Scientist: A tyrosine is the only aromatic residue at this largely helical site on a bacterial PHA granule-associated protein. The target's sequence is: MNMDVIKSFTEQMQGFAAPLTRYNQLLASNIEQLTRLQLASANAYAELGLNQLQAVSKVQDTQSLAALGTVQLETASQLSRQMLDDIQKLSALGQQFKEELDVLTADGIKKSTGKA

The starting design, a 94-residue minibinder, is: MRRLRRRIRRDRRFVRDMKKIVKKAPPKGNLLVRMAARFLLFELELFELLLDIVEKILEKDGGDDDDDDEKKIEKILKNMFFIHKFLVFMVSRQ

Structure prediction before any mutation:
């Protein structure tokens, strides 16, 4: 799948030398957005993990265990939301990239075929 | 006390089983799924550590304190069990 997509882009770039910069800018933008999503997700998981570690380290008796229980429920909820948000953002990014690529391909075909 | 110790034993077995399932998740899944799986493994390790701490606290207390406190702790552990089971299910389906 990824190799087929790369080959398709290469063939379009060879046939539409003028739009090569536009395709490269679109690819770079998508890679940047994906990278930023991954970094934000990693940071969110790291913050959750450190918060949990700190809370567990403070458990000394039944009362502090009860306090941890609330923290654990909140952390599990935040993990679930983080996973769902990541899936939704990745899906949205993929759809955005497809739409942008479709527009550039249509414009390139229109220019290349001389209004044919 | 006996109910709480039975809950702890069940939760230990659950944690061991869930770690095996999460470790068998495809290592080549997309990066976001792999990050979630790694965090879930960390969460399961913390849950196991917590069970050790709870068991040690109960051992020193001798189990002569308030039944209401023990019921609260058992409820907390039960909620944690169900939430982790759900999270493992979500990660394993990705």

How do they meet?

Colleague: That tyrosine, the target's Tyr45, lies against Met35, Ala36 and Phe39 of the binder's second helix. This helix and the third cover a long, mostly nonpolar surface. Every structure and binding outcome we discuss is a computational prediction, not a measurement.

Scientist: The first step is I73V, in the binder's third helix. What happens?

Colleague: The modelled interaction is essentially unchanged, so the starting design stays. Valine is a carbon shorter than isoleucine but still reaches the target's Leu65, which suggests that the extra carbon matters little.

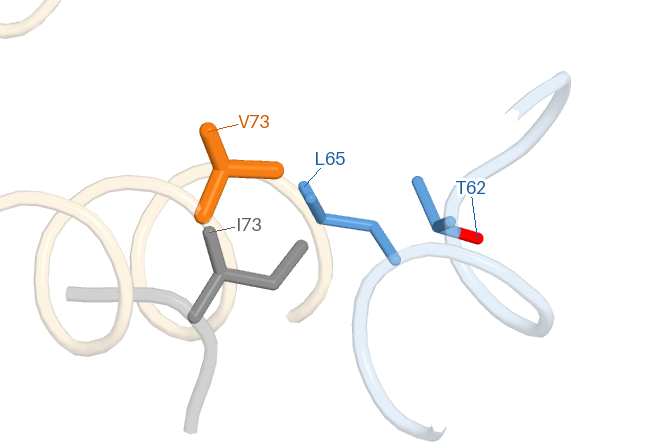
I73V beside target Thr62 and Leu65, with the old side chain gray, the new one orange and target residues blue. Throughout, dashed lines are the polar contacts of just the one model drawn; the description keeps to bonds found in a majority of the models.

Scientist: What about L32I and I57V in the second helix, with D61L in a loop?

Colleague: The combination underperforms in silico and is dropped. Binder Ile32 keeps leucine's partners, the target's Leu37, Gln38, Asp86 and Leu90. Shortening binder residue 57 loses target Gln60, and the new Leu61 finds no lasting partner. Binder Leu50 also leaves target Leu68, but no single substitution can be blamed.

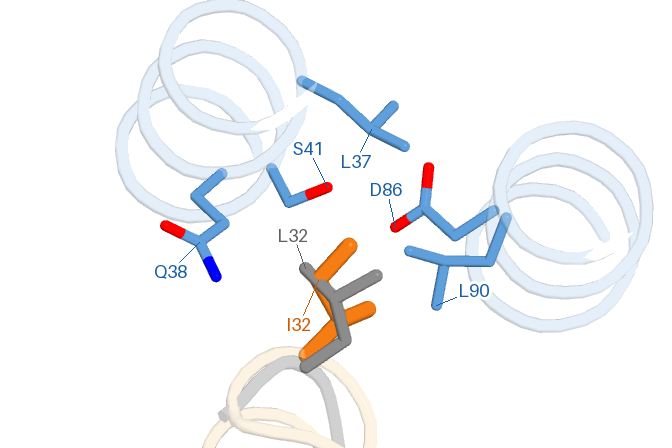
L32I among target Leu37, Gln38, Ser41, Asp86 and Leu90.

Scientist: And N30F, F39Y and I76K together?

Colleague: They are computed to be strongly unfavorable and are discarded. The variant cannot be placed reliably, so its contacts are unknown. Previously, binder Phe39 sat among target Tyr45, Leu48, Gly49, Thr75 and Leu79, binder Ile76 met target Ala66, and the binder's loop residue Asn30 grazed target Leu90. Burying a hydroxyl or a charge could be costly, though the effects are not separated.

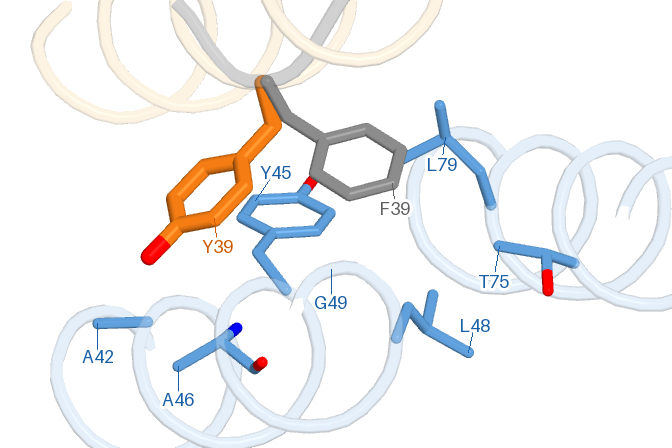
F39Y with target Ala42, Tyr45, Ala46, Leu48, Gly49, Thr75 and Leu79.

Scientist: How does F42P fare?

Colleague: It underperforms badly in silico, leaving the starting design in place. Binder Phe42 covered target Gly49, and with proline no dependable arrangement emerges. Proline removes the broad ring and lacks a backbone amide hydrogen, so it may both uncover the glycine and distort this part of the second helix.

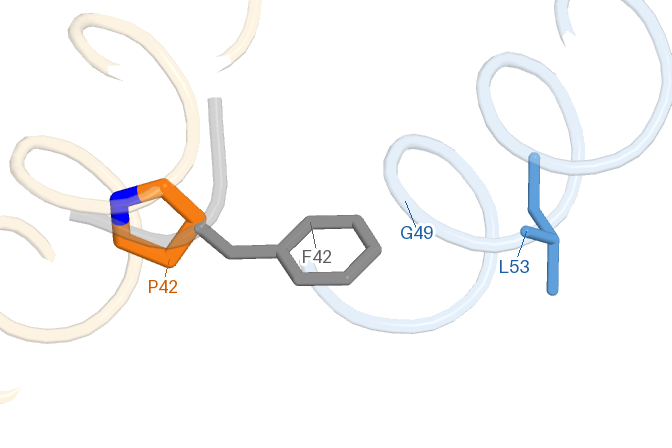
F42P near target Gly49 and Leu53.

Scientist: What does N79F do in the third helix?

Colleague: The modelled interaction gets much stronger, making this the best design so far. Binder Asn79 had no stable partner, whereas phenylalanine rests on target Gly69 and Leu73. Glycine leaves an open patch on a helix, and a flat ring plausibly fills it while shielding the neighboring leucine from water. Binder Met35 also gains target Ser41, and binder Met80 gains target Leu68.

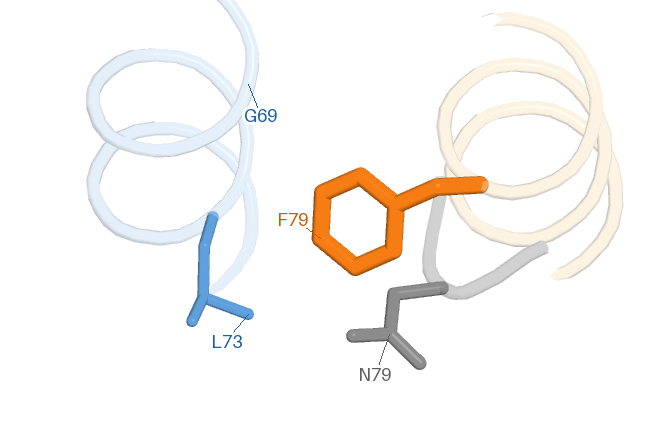
N79F near target Gly69 and Leu73.

Scientist: With that carried forward, what comes of I53D, I76V and H84L?

Colleague: The modelled interaction gets much weaker, and none is kept. Binder Ile53 lay against target Val59, but aspartate only brushes target Val56. Valine at binder position 76 retains target Leu65 and loses Ala66, while binder residue 84 skims target Gln72 either way. A charge beside nonpolar valines is a reasonable suspect, though not an isolated one.

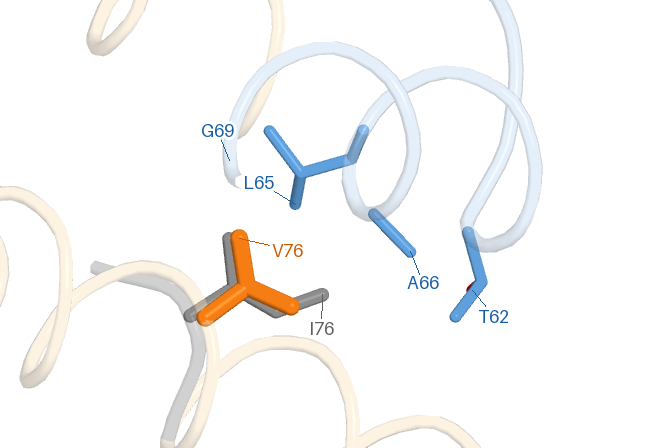
I76V with target Thr62, Leu65, Ala66 and Gly69.

Scientist: What about M35V, in the second helix?

Colleague: It is computed to be unfavorable, so methionine stays. Binder Met35 stretched across target Gln38, Ser41, Ala42 and Tyr45, while valine reaches only Ala42 and Tyr45. Binder Leu32 also loses target Leu90. A long, flexible side chain appears to suit this stretch better than a short, branched one.

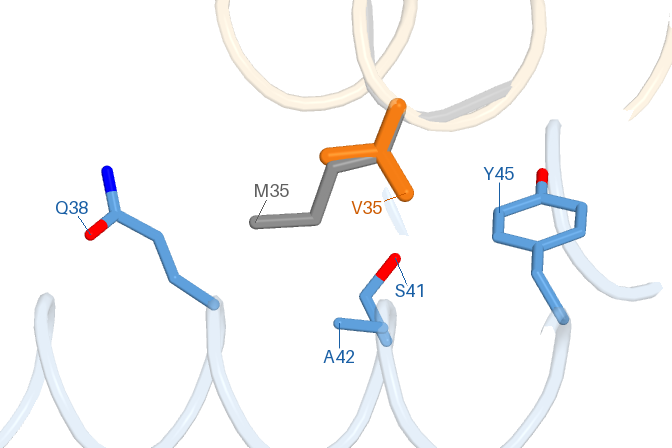
M35V beside target Gln38, Ser41, Ala42 and Tyr45.

Scientist: And next door, A36L?

Colleague: That underperforms by a wide margin in silico and is set aside. Leucine meets target Tyr45 and Met83, just as alanine did. However, binder Phe39 loses target Gly49 and Thr75, and binder Glu43 fits less closely against target Gln52. I infer that the added bulk props the helices apart.

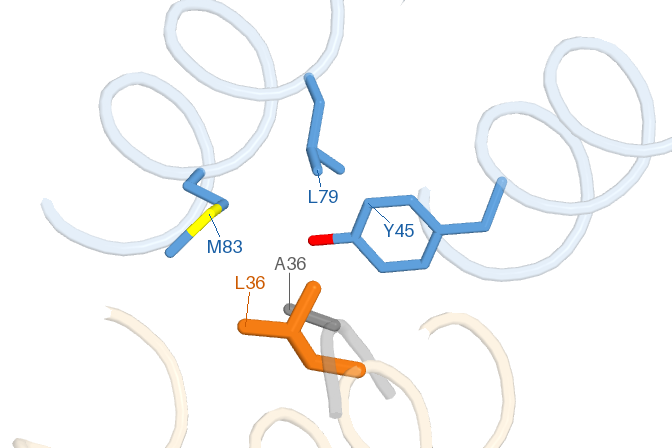
A36L with target Tyr45, Leu79 and Met83.

Scientist: How about A36P with M90E?

Colleague: The pair outperforms the best design so far in silico and takes its place. Binder Pro36 keeps target Tyr45 and Met83. Binder Met90 rested on target Ser80, whereas glutamate only grazes Ser80 and Met83. Binder Glu43 gains a hydrogen bond to target Gln72, and binder Phe86 meets target Ala76, although the binder's Met35 and Phe39 lose some contact. Compact proline may fit where leucine crowds, and may be tolerated nearer the helix's start than position 42, but neither substitution can take sole credit.

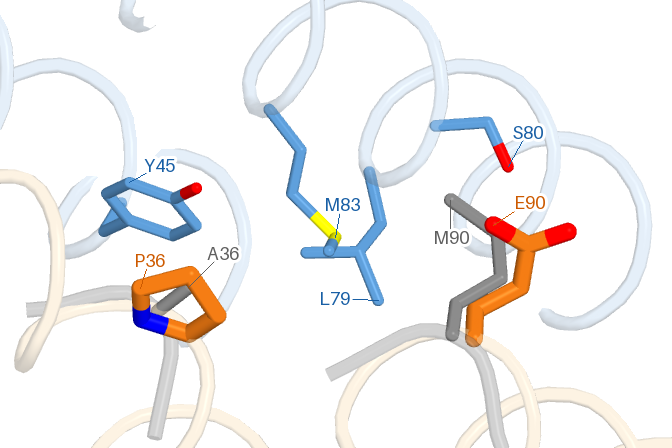
A36P and M90E with target Tyr45, Leu79, Ser80 and Met83.

Scientist: What follows from F86T, in the third helix?

Colleague: It is computed to be about neutral and is not adopted. Threonine gives up the ring's contact with target Ala76, while binder Glu90 gains a hydrogen bond to target Ser80. Either these offset each other or the ring contributes little.

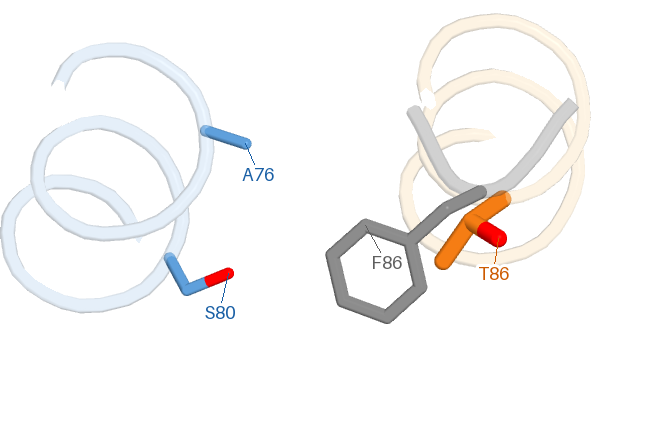
F86T near target Ala76 and Ser80.

Scientist: The next step combines E43H and I76W. What is the result?

Colleague: A much weaker modelled interaction, so both are dropped. Binder Glu43 hydrogen-bonded to target Gln52 and Gln72, and histidine keeps only Gln52. Binder Trp76 touches target Leu65 and hydrogen-bonds to its backbone, but loses Ala66. Contacts rearrange elsewhere too, with binder Phe39 leaving target Thr75 and binder Leu49 leaving target Val56. The large indole may disturb the fit, though histidine could share responsibility.

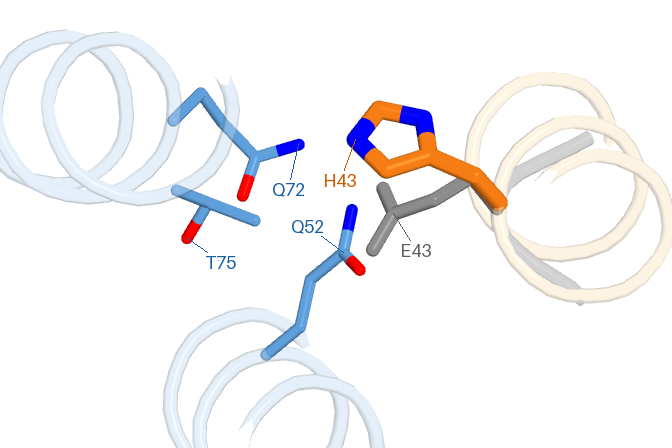
E43H with target Gln52, Gln72 and Thr75.

Scientist: And V15A, E70N and L87M?

Colleague: Together they are computed to be favorable, and all are carried forward. Binder positions 15, in the first helix, and 70, in the third, have no persistent target contact before or after. Binder Met87 meets target Ala76 and Leu79, as leucine did. Elsewhere, binder Phe39 regains target Gly49, and target Thr62 gains a hydrogen bond from binder Asp69 and contact with binder Ile73, while binder Glu43 loses its hydrogen bonds. The substituted residues' own contacts do not explain the gain.

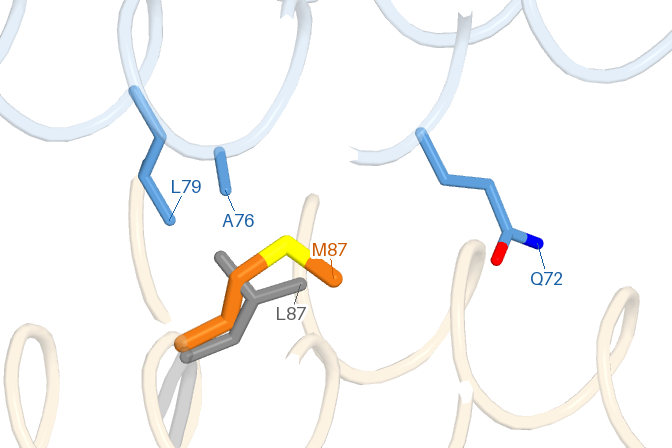
L87M beside target Gln72, Ala76 and Leu79.

Scientist: What do N30A, F79M and M87R do?

Colleague: They underperform severely in silico and are not retained. The binder shifts on the target. Its residue 79 loses target Gly69 and Leu73, its residue 87 loses target Ala76 and Leu79, and its residue 30 gives up glancing contact with target Gln38 and Leu90. Removing the ring and bringing a charge to a nonpolar patch could both contribute.

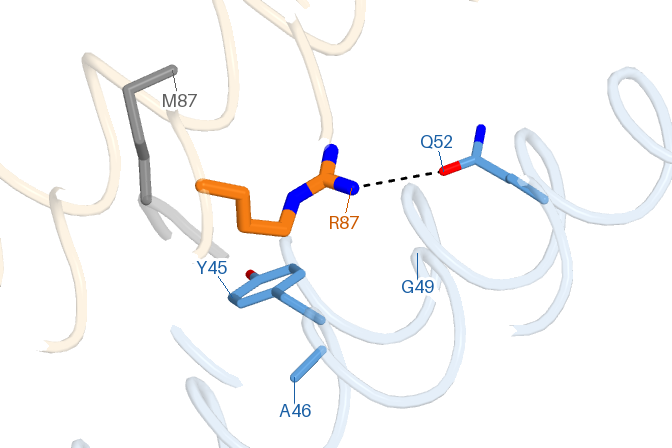
M87R, with the old binder laid onto the new pose, and target Tyr45, Ala46, Gly49 and Gln52.

Scientist: How do M35N, E43N and M80L compare?

Colleague: They are computed to be highly unfavorable, so the best design so far stands. No trustworthy placement emerges for the variant. Beforehand, binder Met35 covered target Ala42 and Tyr45, binder Glu43 met target Gln52, and binder Met80 spanned target Leu65, Leu68, Gly69 and Gln72. Short, polar asparagine may serve poorly at position 35, consistent with the need for reach that valine suggested.

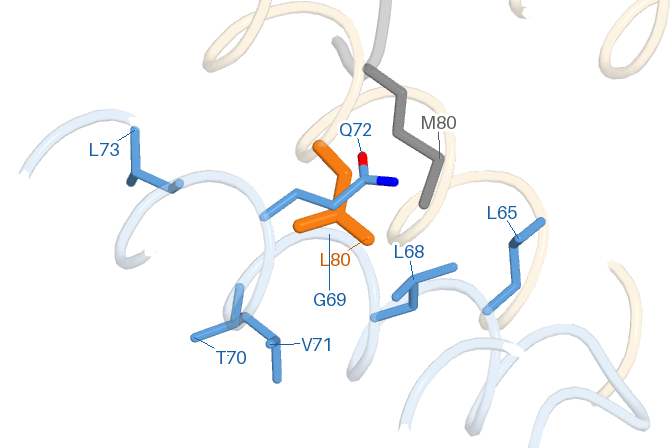
M80L, with the variant laid onto the earlier design's pose, and target Leu65, Leu68, Gly69, Thr70, Val71, Gln72 and Leu73.

Scientist: And M80L alone?

Colleague: It performs about equally in silico, and methionine is retained. Leucine keeps only target Gln72, which also gains a hydrogen bond from binder Glu43 and contact with binder His84, perhaps in compensation. The previous step's loss therefore probably involves the asparagines, alone or in combination with this substitution.

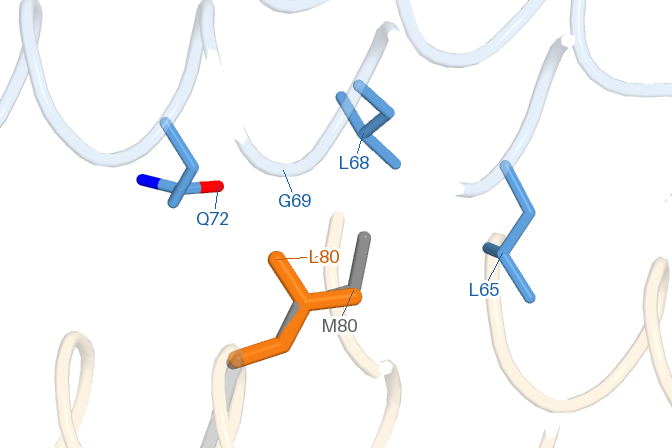
M80L with target Leu65, Leu68, Gly69 and Gln72.

Scientist: What about L49V, in the second helix?

Colleague: The modelled interaction holds roughly steady, and leucine stays. Binder Leu49 rests against target Val56, which the shorter valine scarcely reaches, so that contact seems to contribute little.

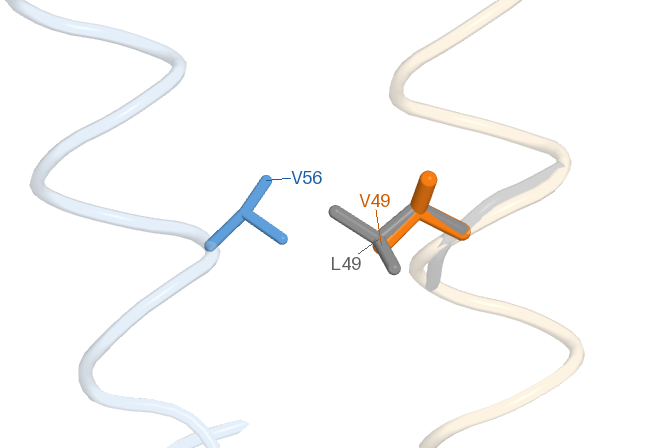
L49V beside target Val56.

Scientist: Which design is best overall?

Colleague: The one carrying V15A, A36P, E70N, N79F, L87M and M90E. It far outperforms the start in silico, and its interface is predicted with confidence. Its sequence is: MRRLRRRIRRDRRFARDMKKIVKKAPPKGNLLVRMPARFLLFELELFELLLDIVEKILEKDGGDDDDDDNKKIEKILKFMFFIHKFMVFEVSRQ

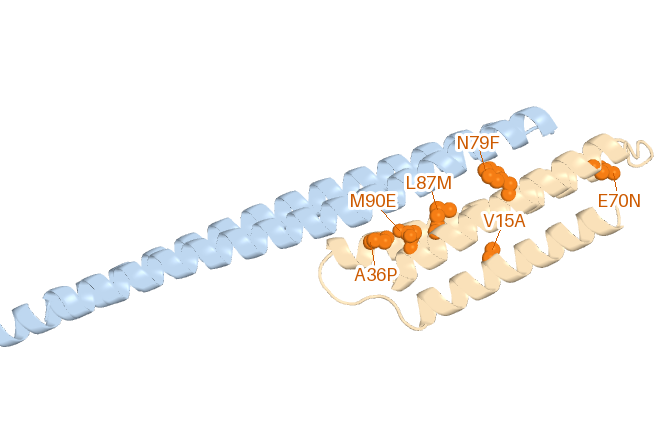
The whole final complex, with the target pale blue, the binder pale orange and side chains that differ from the start as orange spheres.

Scientist: So what does this target want from a binder?

Colleague: The predictions favor a long nonpolar face built from two helices. On the binder's second helix, Leu32 sits by target Leu37 and Leu90, while a long Met35, a compact residue at 36 and an aromatic Phe39 surround target Tyr45. The binder's Phe42, Leu46, Leu50 and Ile53 continue that face toward target Val59 and Leu65.

On the third helix, the clearest computed gain is a phenylalanine at binder position 79, over target Gly69 and Leu73. Nonpolar side chains at binder positions 76, 80, 83 and 87 accompany it, and binder Asp69 and Glu90 hydrogen-bond to target Thr62 and Ser80 at either end. Binder positions 49, 73 and 86 each tolerate a smaller residue, and 80 accepts leucine.

The predictions disfavor shortening binder residue 35, a bulky leucine at 36 and proline at 42. They also argue against charges at binder positions 53, 76 and 87, though more tentatively, because those appear only alongside other substitutions.